# Side-chain changes in a nanobody against a Micrococcales nucleotidyltransferase family protein

## Starting design

The binder is a 126-residue nanobody (VHH), and the target is a nucleotidyltransferase family protein from Micrococcales.

Target sequence: MTGISYDPERLREIGERYGVARLDVFGSASRGDGHSESDIDLLYEFKPGTRLGFAFFALEDELTELFGRPVDLVARDSVNEYIRPQVVLDARPLYAA

Starting nanobody: QVQLVESGGGLVQAGDSLRLSCAASGRTSSIKYMAWFRQAPGKEREFVAAISRSGRSAYYADSVRGRFTISKDNAKNTVNLRMNSLKSEDTAIYYCAAATEDYSDLDDWNEGFDYWGQGTQVTVSS

This is the structural model for those sequences.
Amino acid sequence: MTGISYDPERLREIGERYGVARLDVFGSASRGDGHSESDIDLLYEFKPGTRLGFAFFALEDELTELFGRPVDLVARDSVNEYIRPQVVLDARPLYAA
Amino acid sequence: QVQLVESGGGLVQAGDSLRLSCAASGRTSSIKYMAWFRQAPGKEREFVAAISRSGRSAYYADSVRGRFTISKDNAKNTVNLRMNSLKSEDTAIYYCAAATEDYSDLDDWNEGFDYWGQGTQVTVSS
Repeated sequence: MTGISYDPERLREIGERYGVARLDVFGSASRGDGHSESDIDLLYEFKPGTRLGFAFFALEDELTELFGRPVDLVARDSVNEYIRPQVVLDARPLYAA
Repeated sequence: QVQLVESGGGLVQAGDSLRLSCAASGRTSSIKYMAWFRQAPGKEREFVAAISRSGRSAYYADSVRGRFTISKDNAKNTVNLRMNSLKSEDTAIYYCAAATEDYSDLDDWNEGFDYWGQGTQVTVSS
């Protein structure tokens, strides 16, 4: 993840706690385009059978704390609605279970 | 003191798309999360999708993921649910809900929403 310092062991612990299968970074954070404290856009997938209630927003908060910047969590399955397929092609792996 | 009004329900055929809208009014600045739920005849109300205050983080029930999209227009205080590839099992009354408290330590949605709309019927035939 370009230009953003974070503790990889903490990321692993968060991913395990919330049942995350995969996180990819996309948008300006994946390319290093922004100089400001812009949001970090993450594509997420959960492990099969993972069901989060409000803990989904706790995950968002913990990742925001980890990266020191606001985090937006976008479901990979919804990329056609919010994000063009070519934006997904720019995505870079951040975490895999 | 938040009022929610759903619209956009109707009768459609399997495979069709439909878009629901939820207009929020009143003390809308107090809303932290918005969501859609549904209740089929004879079943418990179930979670469909939720969206963050900013409108950029969204979570979906397994049964709708990849077919439904929740989105938010903060300028109009509306939340939308676009439903693609509808199936007969999607037949239900769809409710908009808003949470004004932070319940980040709850691991399901059942007790976190303070305000509810009256619902809009979606019926998917054959």

Residues are numbered sequentially along each chain, not by an antibody scheme. All structures and binding changes are computational predictions, not measurements.

The nanobody sits against a target helix and the neighbouring strands. Its CDR1 residue Y33 and CDR3 residues, including Y103, L106, W109 and F113, gather around the helix's aromatic F54 and F57. The CDR3 backbone hydrogen-bonds to target G53, F54 and A55. In CDR2, A58 makes backbone hydrogen bonds to target Y44 and L73, Y59 lies against target Y44, F46 and F56, and R56 forms salt bridges with target D39 and D72.

## D108->I/G112->L

Against the starting design, D108->I/G112->L is predicted to leave the nanobody a far poorer binder. Originally, CDR3 residue D108 only grazes target G53 and F54, and G112 grazes F54. The variant cannot be placed reliably on the target, so its contacts are unknown. Bulky hydrophobic side chains may disturb the loop, but neither change can be singled out.

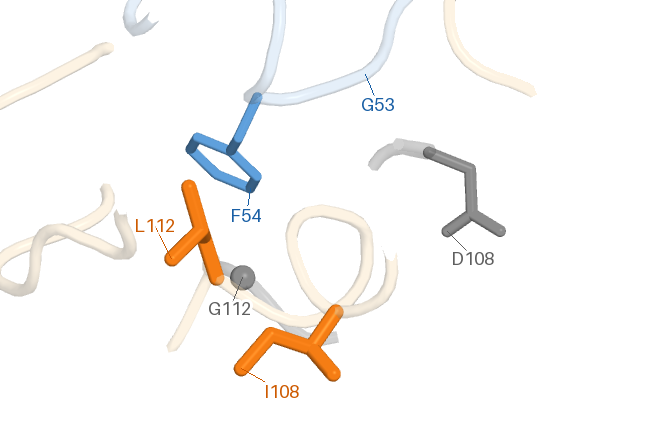
D108->I/G112->L near target G53 and F54, with the variant overlaid on the earlier pose, old side chains in gray, new ones in orange and target residues in blue. Each close-up shows one of several predicted models, with close polar atoms joined by dashes; the text counts only contacts that most of the models share.

## Y59->F

With Y59->F, the modelled complex stays about as strong as before. Phenylalanine keeps this CDR2 position against target Y44, F46 and F56 but lacks the hydroxyl that bonds to the backbone of target L52. The ring therefore seems to matter more than the hydrogen bond. The starting design is retained.

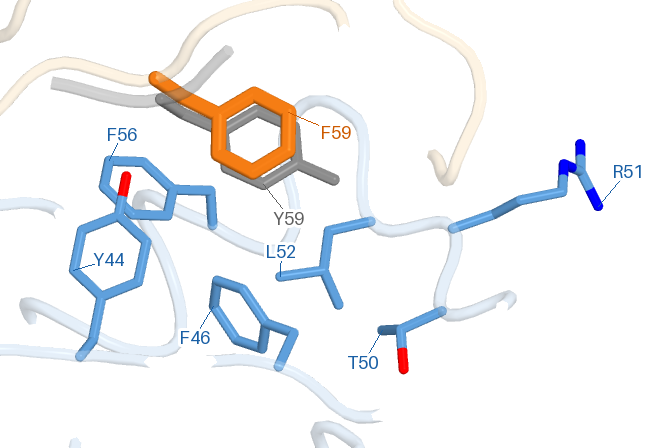
Y59->F with target Y44, F46, L52 and F56.

## G55->S

The predicted effect of G55->S is improved target engagement. The CDR2 glycine has no stable contact, whereas serine hydrogen-bonds to E60 on the target helix. Next door, binder R56 trades its salt bridge with target D39 for one with D41 and adds a backbone hydrogen bond to D72. A small donor suits the nearby carboxylate, and the rearrangement may also help. This variant becomes the best design so far.

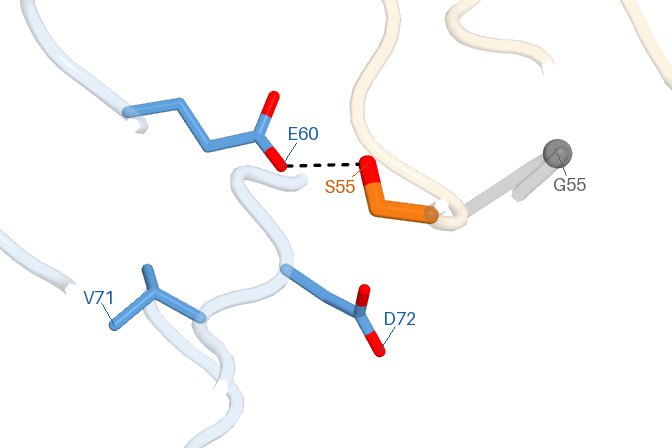
G55->S with target E60, V71 and D72, the old binder overlaid on the new pose.

## Y33->L/I51->S/Y103->I

The interaction made by the Y33->L/I51->S/Y103->I variant loses predicted strength against the best design so far. Like the tyrosines they replace, L33 meets target F54 and F57, and I103 meets F54. CDR2 position 51 only brushes F57 either way. Elsewhere, binder L106 loses its backbone bond to target A55 and S104 leaves target A58, while binder Y59 exchanges contact with Y44 for a bond to the L52 backbone. Smaller side chains may support the loops less well, though their effects cannot be separated.

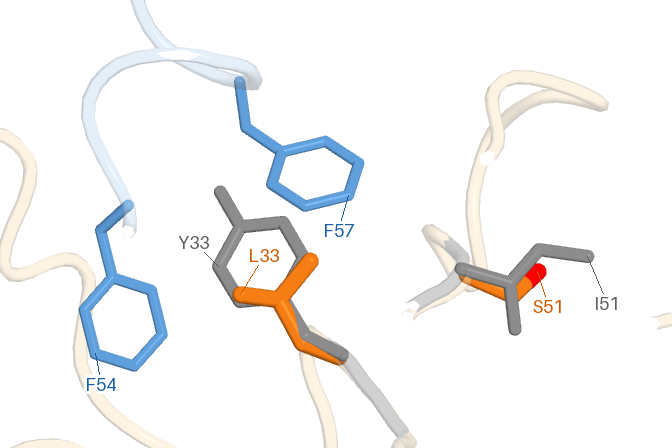
Y33->L and I51->S with target F54 and F57.

## Y103->M/L106->M/W109->V

If the binder takes on Y103->M/L106->M/W109->V, its engagement is expected to be impaired. Within CDR3, M103 still meets target F54, but M106 hardly reaches it and lacks the backbone bonds of L106 to F54 and A55. Where W109 covers target G53, F54 and F57, valine reaches only F54. Binder Y33 and A99 also lose F54, suggesting a general loosening around this ring. The variant is set aside.

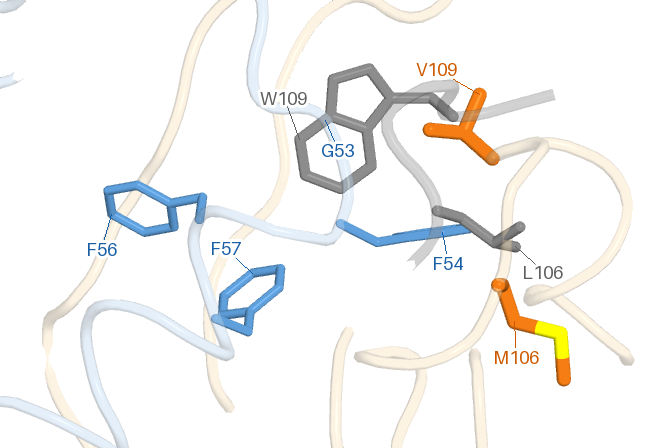
W109->V and L106->M with target G53, F54, F56 and F57.

## G112->S/F113->Y

What G112->S/F113->Y does to predicted binding is weaken it. Serine makes fuller contact with target F54 than glycine does, and tyrosine keeps the phenylalanine's contact with that ring. However, binder L106 loses its backbone bonds to target F54 and A55, and S104 leaves target A58. The added atoms may shift CDR3 away from the helix, and neither change is kept.

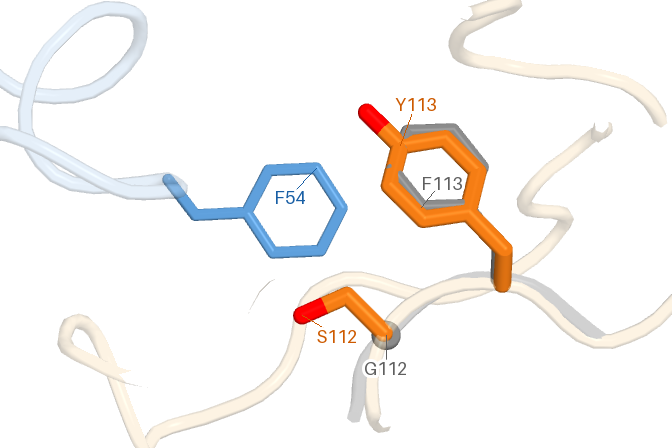
F113->Y and G112->S beside target F54.

## S104->G

Against the best design so far, S104->G is predicted to leave binding essentially unchanged. The CDR3 serine rests against target A58, while glycine has no lasting contact. That small contact appears to contribute little, and the G55->S design stands.

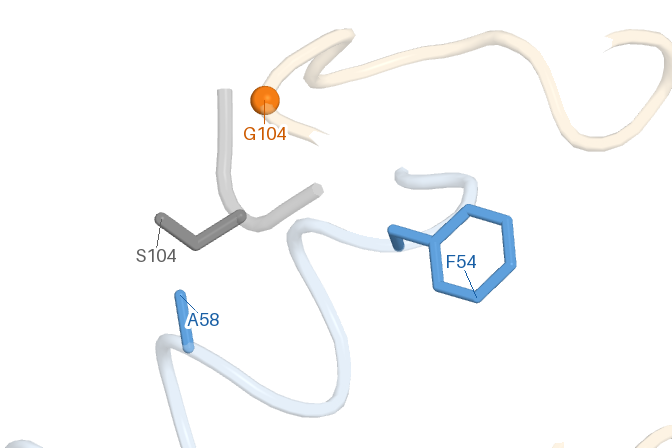
S104->G with target F54 and A58.

## Y33->W

Owing to Y33->W, the modelled complex weakens greatly. The CDR1 tyrosine lies against both target F54 and F57, but tryptophan retains only F54, and binder S104 loses target A58. The larger indole probably cannot fit the space that tyrosine occupies beside these rings, so added aromatic surface brings no benefit. Y33 is retained.

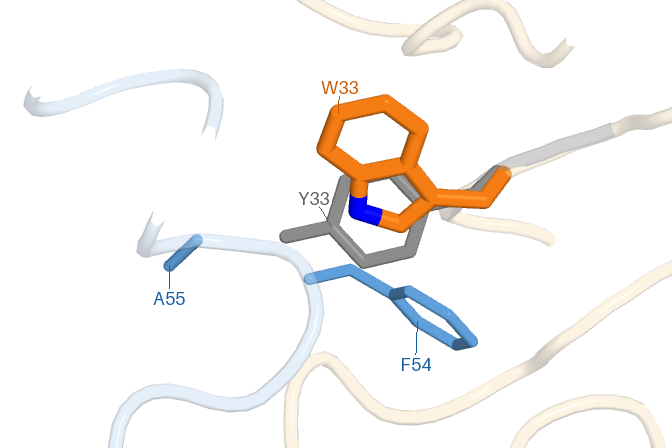
Y33->W with target F54 and A55, the old binder overlaid on the new pose.

## S52->M

The computed effect of S52->M is reduced target engagement. The CDR2 serine sits against target F57, and methionine keeps that contact while extending to E60. The contacts alone do not explain the loss. One possibility is that a long nonpolar chain crowds a carboxylate that accepts hydrogen bonds from the binder. The serine stays.

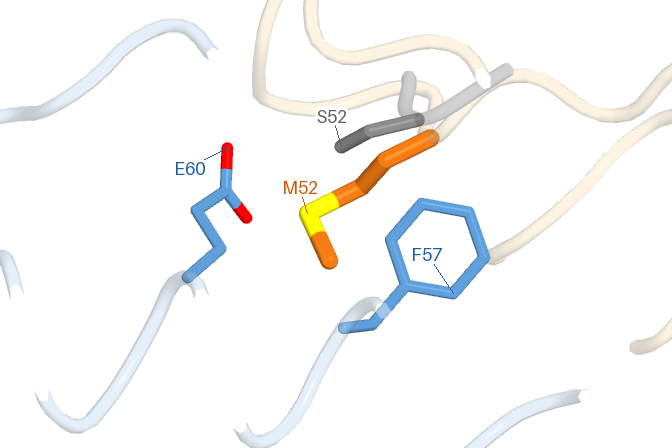
S52->M with target F57 and E60.

## I51->V/L106->R/G112->E

The interaction made by the I51->V/L106->R/G112->E variant is predicted to lose strength. Position 51 remains marginal to target F57, R106 preserves the leucine's contacts with target F54 and A55, and E112 now presses against F54. In CDR2, S55 loses its bond to target E60, while R56 returns from D41 to D39 and moves its backbone bond from D72 to E60. Losing the arrangement gained with G55->S may account for the decline, as may placing charges beside an aromatic ring. The changes are dropped.

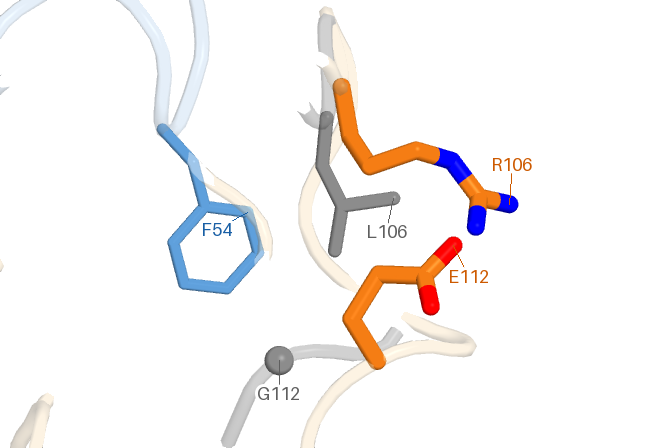
L106->R and G112->E beside target F54.

## L106->M

If the binder takes on L106->M alone, its predicted engagement is preserved. Methionine gives up the leucine's side-chain contact with target F54 but keeps the backbone bonds to F54 and A55. The backbone thus seems the more important part, and L106->M by itself does not explain the weaker Y103->M/L106->M/W109->V variant. With no gain, L106 stays.

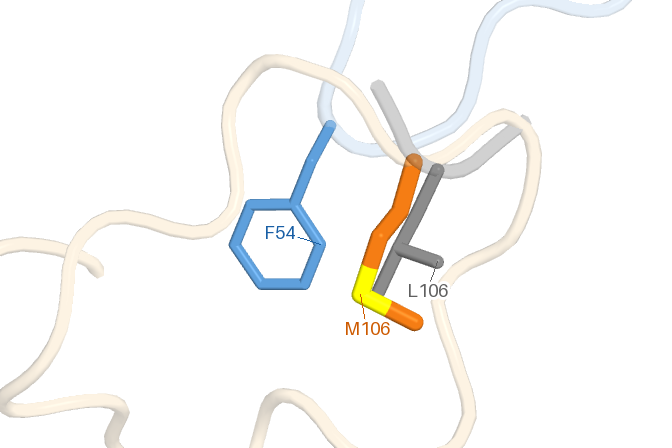
L106->M beside target F54.

## Y103->I/G112->I

In the model, Y103->I/G112->I weakens binding. I103 adds target F57 to the tyrosine's contact with F54, and I112 meets F54 more fully than glycine. Meanwhile, binder Y33 and A99 lose F54, and Y59 shifts from target Y44 toward L52 and G53. The new branched side chains may displace existing partners of F54, and the variant is not kept.

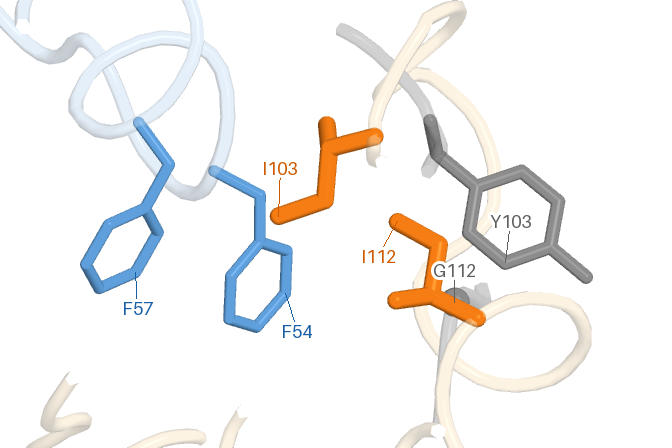
Y103->I and G112->I with target F54 and F57.

## A58->T

Against the best design so far, A58->T is predicted to leave an equally good binder. Both alanine and threonine at this CDR2 position hydrogen-bond through their backbone to target Y44 and L73. These bonds need no particular side-chain group, which probably explains the tolerance. The G55->S design remains the reference.

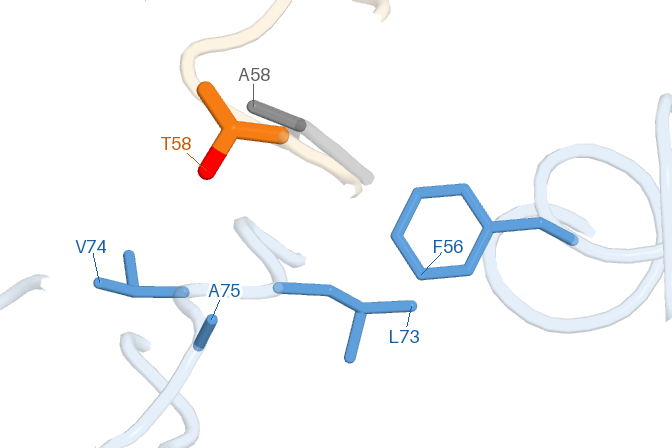
A58->T with target F56, L73, V74 and A75.

## S54->K/D108->E

Owing to S54->K/D108->E, the modelled complex strengthens. Binder S54 in CDR2 has no persistent contact, whereas lysine reaches D61 on the target helix and forms a salt bridge. E108, like the aspartate, only skims target G53 and F54, and now also L52. The new charge pair is the likelier source of the gain, although it is not tested alone. Both changes enter the best design so far.

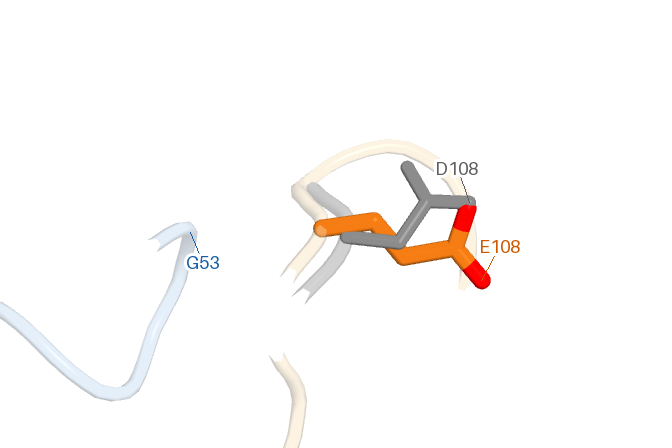
D108->E beside target G53.

## Y103->D

With Y103->D, predicted target engagement is comparable to that of the best design so far. Aspartate largely gives up the tyrosine's contact with target F54. Binder S104 loses target A58, and L106 loses its backbone bond to A55, but Y59 and W109 gain hydrogen bonds to the target L52 backbone. These shifts may offset one another, and the change is not adopted.

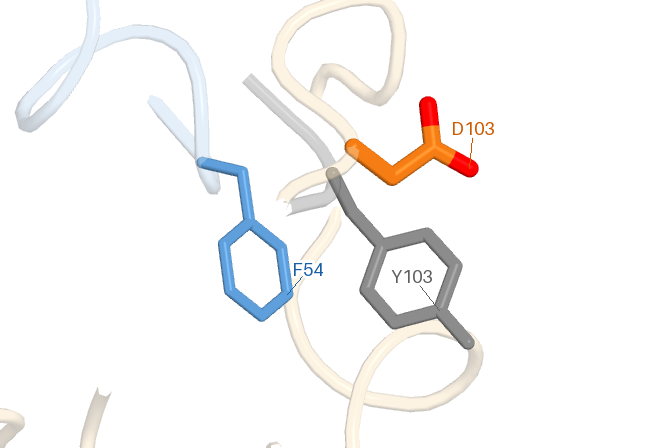
Y103->D beside target F54.

## S104->G in the S54->K/G55->S/D108->E background

The interaction made by this S104->G variant keeps the predicted strength of the best design so far. The serine's contact with target A58 gives way to glancing contacts with F54, A55 and A58. As in the earlier background, the side chain appears dispensable, but removing it alone brings no gain and the best design is unchanged.

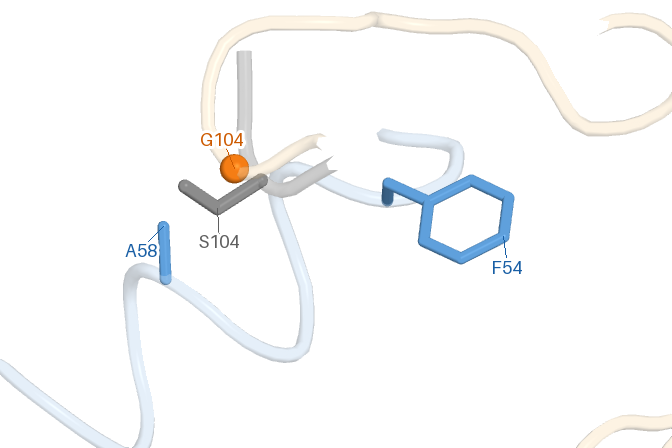
S104->G with target F54 and A58.

## Y103->D/S104->G/E108->D

If the binder takes on Y103->D/S104->G/E108->D, its engagement is expected to be enhanced. D103 lacks the tyrosine's contact with target F54, G104 leaves target A58 and only brushes F54, and the restored D108 stays peripheral to G53 and F54. Binder D105, however, gains a backbone-to-backbone hydrogen bond with F54, and Y59 gains contact with target L52 and a bond to its backbone.

Y103->D and S104->G are each neutral alone, so the benefit may arise from the combination letting CDR3 settle against the start of the helix. The share of E108->D is unknown. This variant becomes the best design so far.

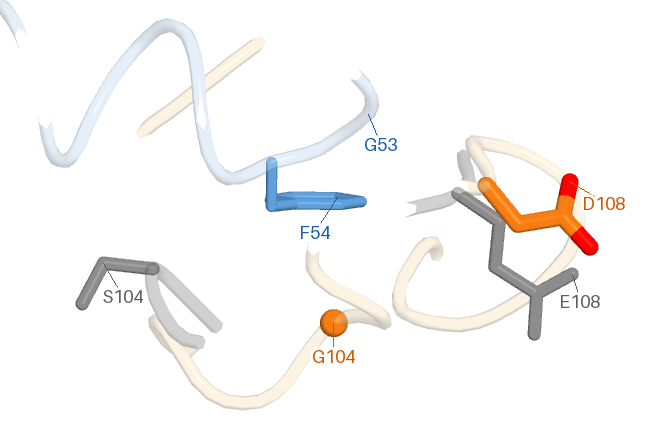
S104->G and E108->D with target G53 and F54, the old binder overlaid on the new pose.

## A58->L/Y59->V/D105->W

What A58->L/Y59->V/D105->W does to predicted binding is weaken it sharply. L58 keeps the alanine's backbone bonds and adds contact with target Y82. V59 retains target F56 but loses the tyrosine's contacts with F46 and L52, including the hydrogen bond. W105 lacks the aspartate's backbone bond to target F54, and binder L106 and W109 lose their bonds to target G53 and L52, respectively. Both CDR2 packing and CDR3 backbone pairing suffer, which plausibly explains the large loss, but no single change is isolated.

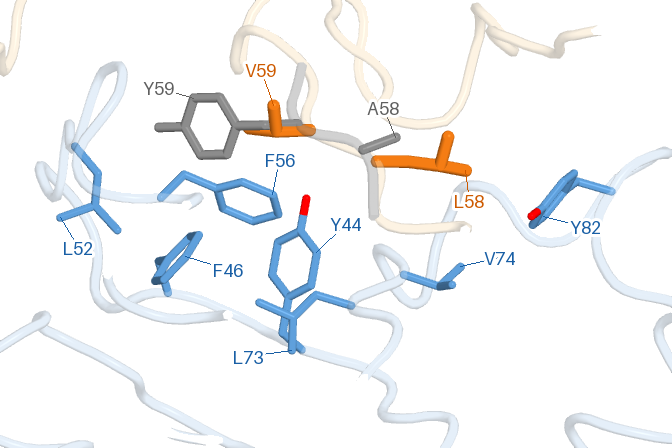
A58->L and Y59->V with target Y44, F46, L52, F56, L73 and Y82.

## Final design

The overall best design carries S54->K/G55->S/Y103->D/S104->G, with position 108 back at aspartate. It is predicted to bind far better than the starting design, and its interface is modelled with confidence.

Final nanobody: QVQLVESGGGLVQAGDSLRLSCAASGRTSSIKYMAWFRQAPGKEREFVAAISRKSRSAYYADSVRGRFTISKDNAKNTVNLRMNSLKSEDTAIYYCAAATEDDGDLDDWNEGFDYWGQGTQVTVSS

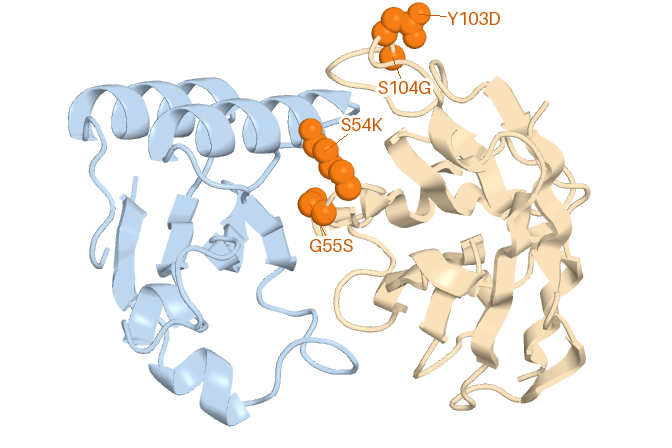
The final complex, with the target in pale blue, the binder in pale orange and side chains that differ from the start as orange spheres.

## What the target wants from a binder

The predictions favor a close fit around target F54 and F57, supplied by binder Y33, W109 and F113 together with the small A50, S52 and A99. They also favor an aromatic ring at binder position 59, either tyrosine or phenylalanine, against target F46 and F56.

The target's acidic residues suit donors and positive charges in CDR2: S55 and S57 for target E60, K54 for D61, and R56 for D41 and D72. Backbone hydrogen bonds complete the interface, running from binder position 58 to target Y44 and L73, and from positions 105 and 106 to target G53, F54 and A55. Threonine is tolerated at 58 and methionine at 106, while D103 and G104 are favored in combination.

The predictions disfavor tryptophan at binder position 33 and methionine at 52. Every variant that replaces G112 fares worse, as do those with a smaller side chain at 33, 59 or 109, although all of these carry other changes too. Overall, they favor adding polar partners for the target's carboxylates and preserving backbone pairing over adding bulk around target F54.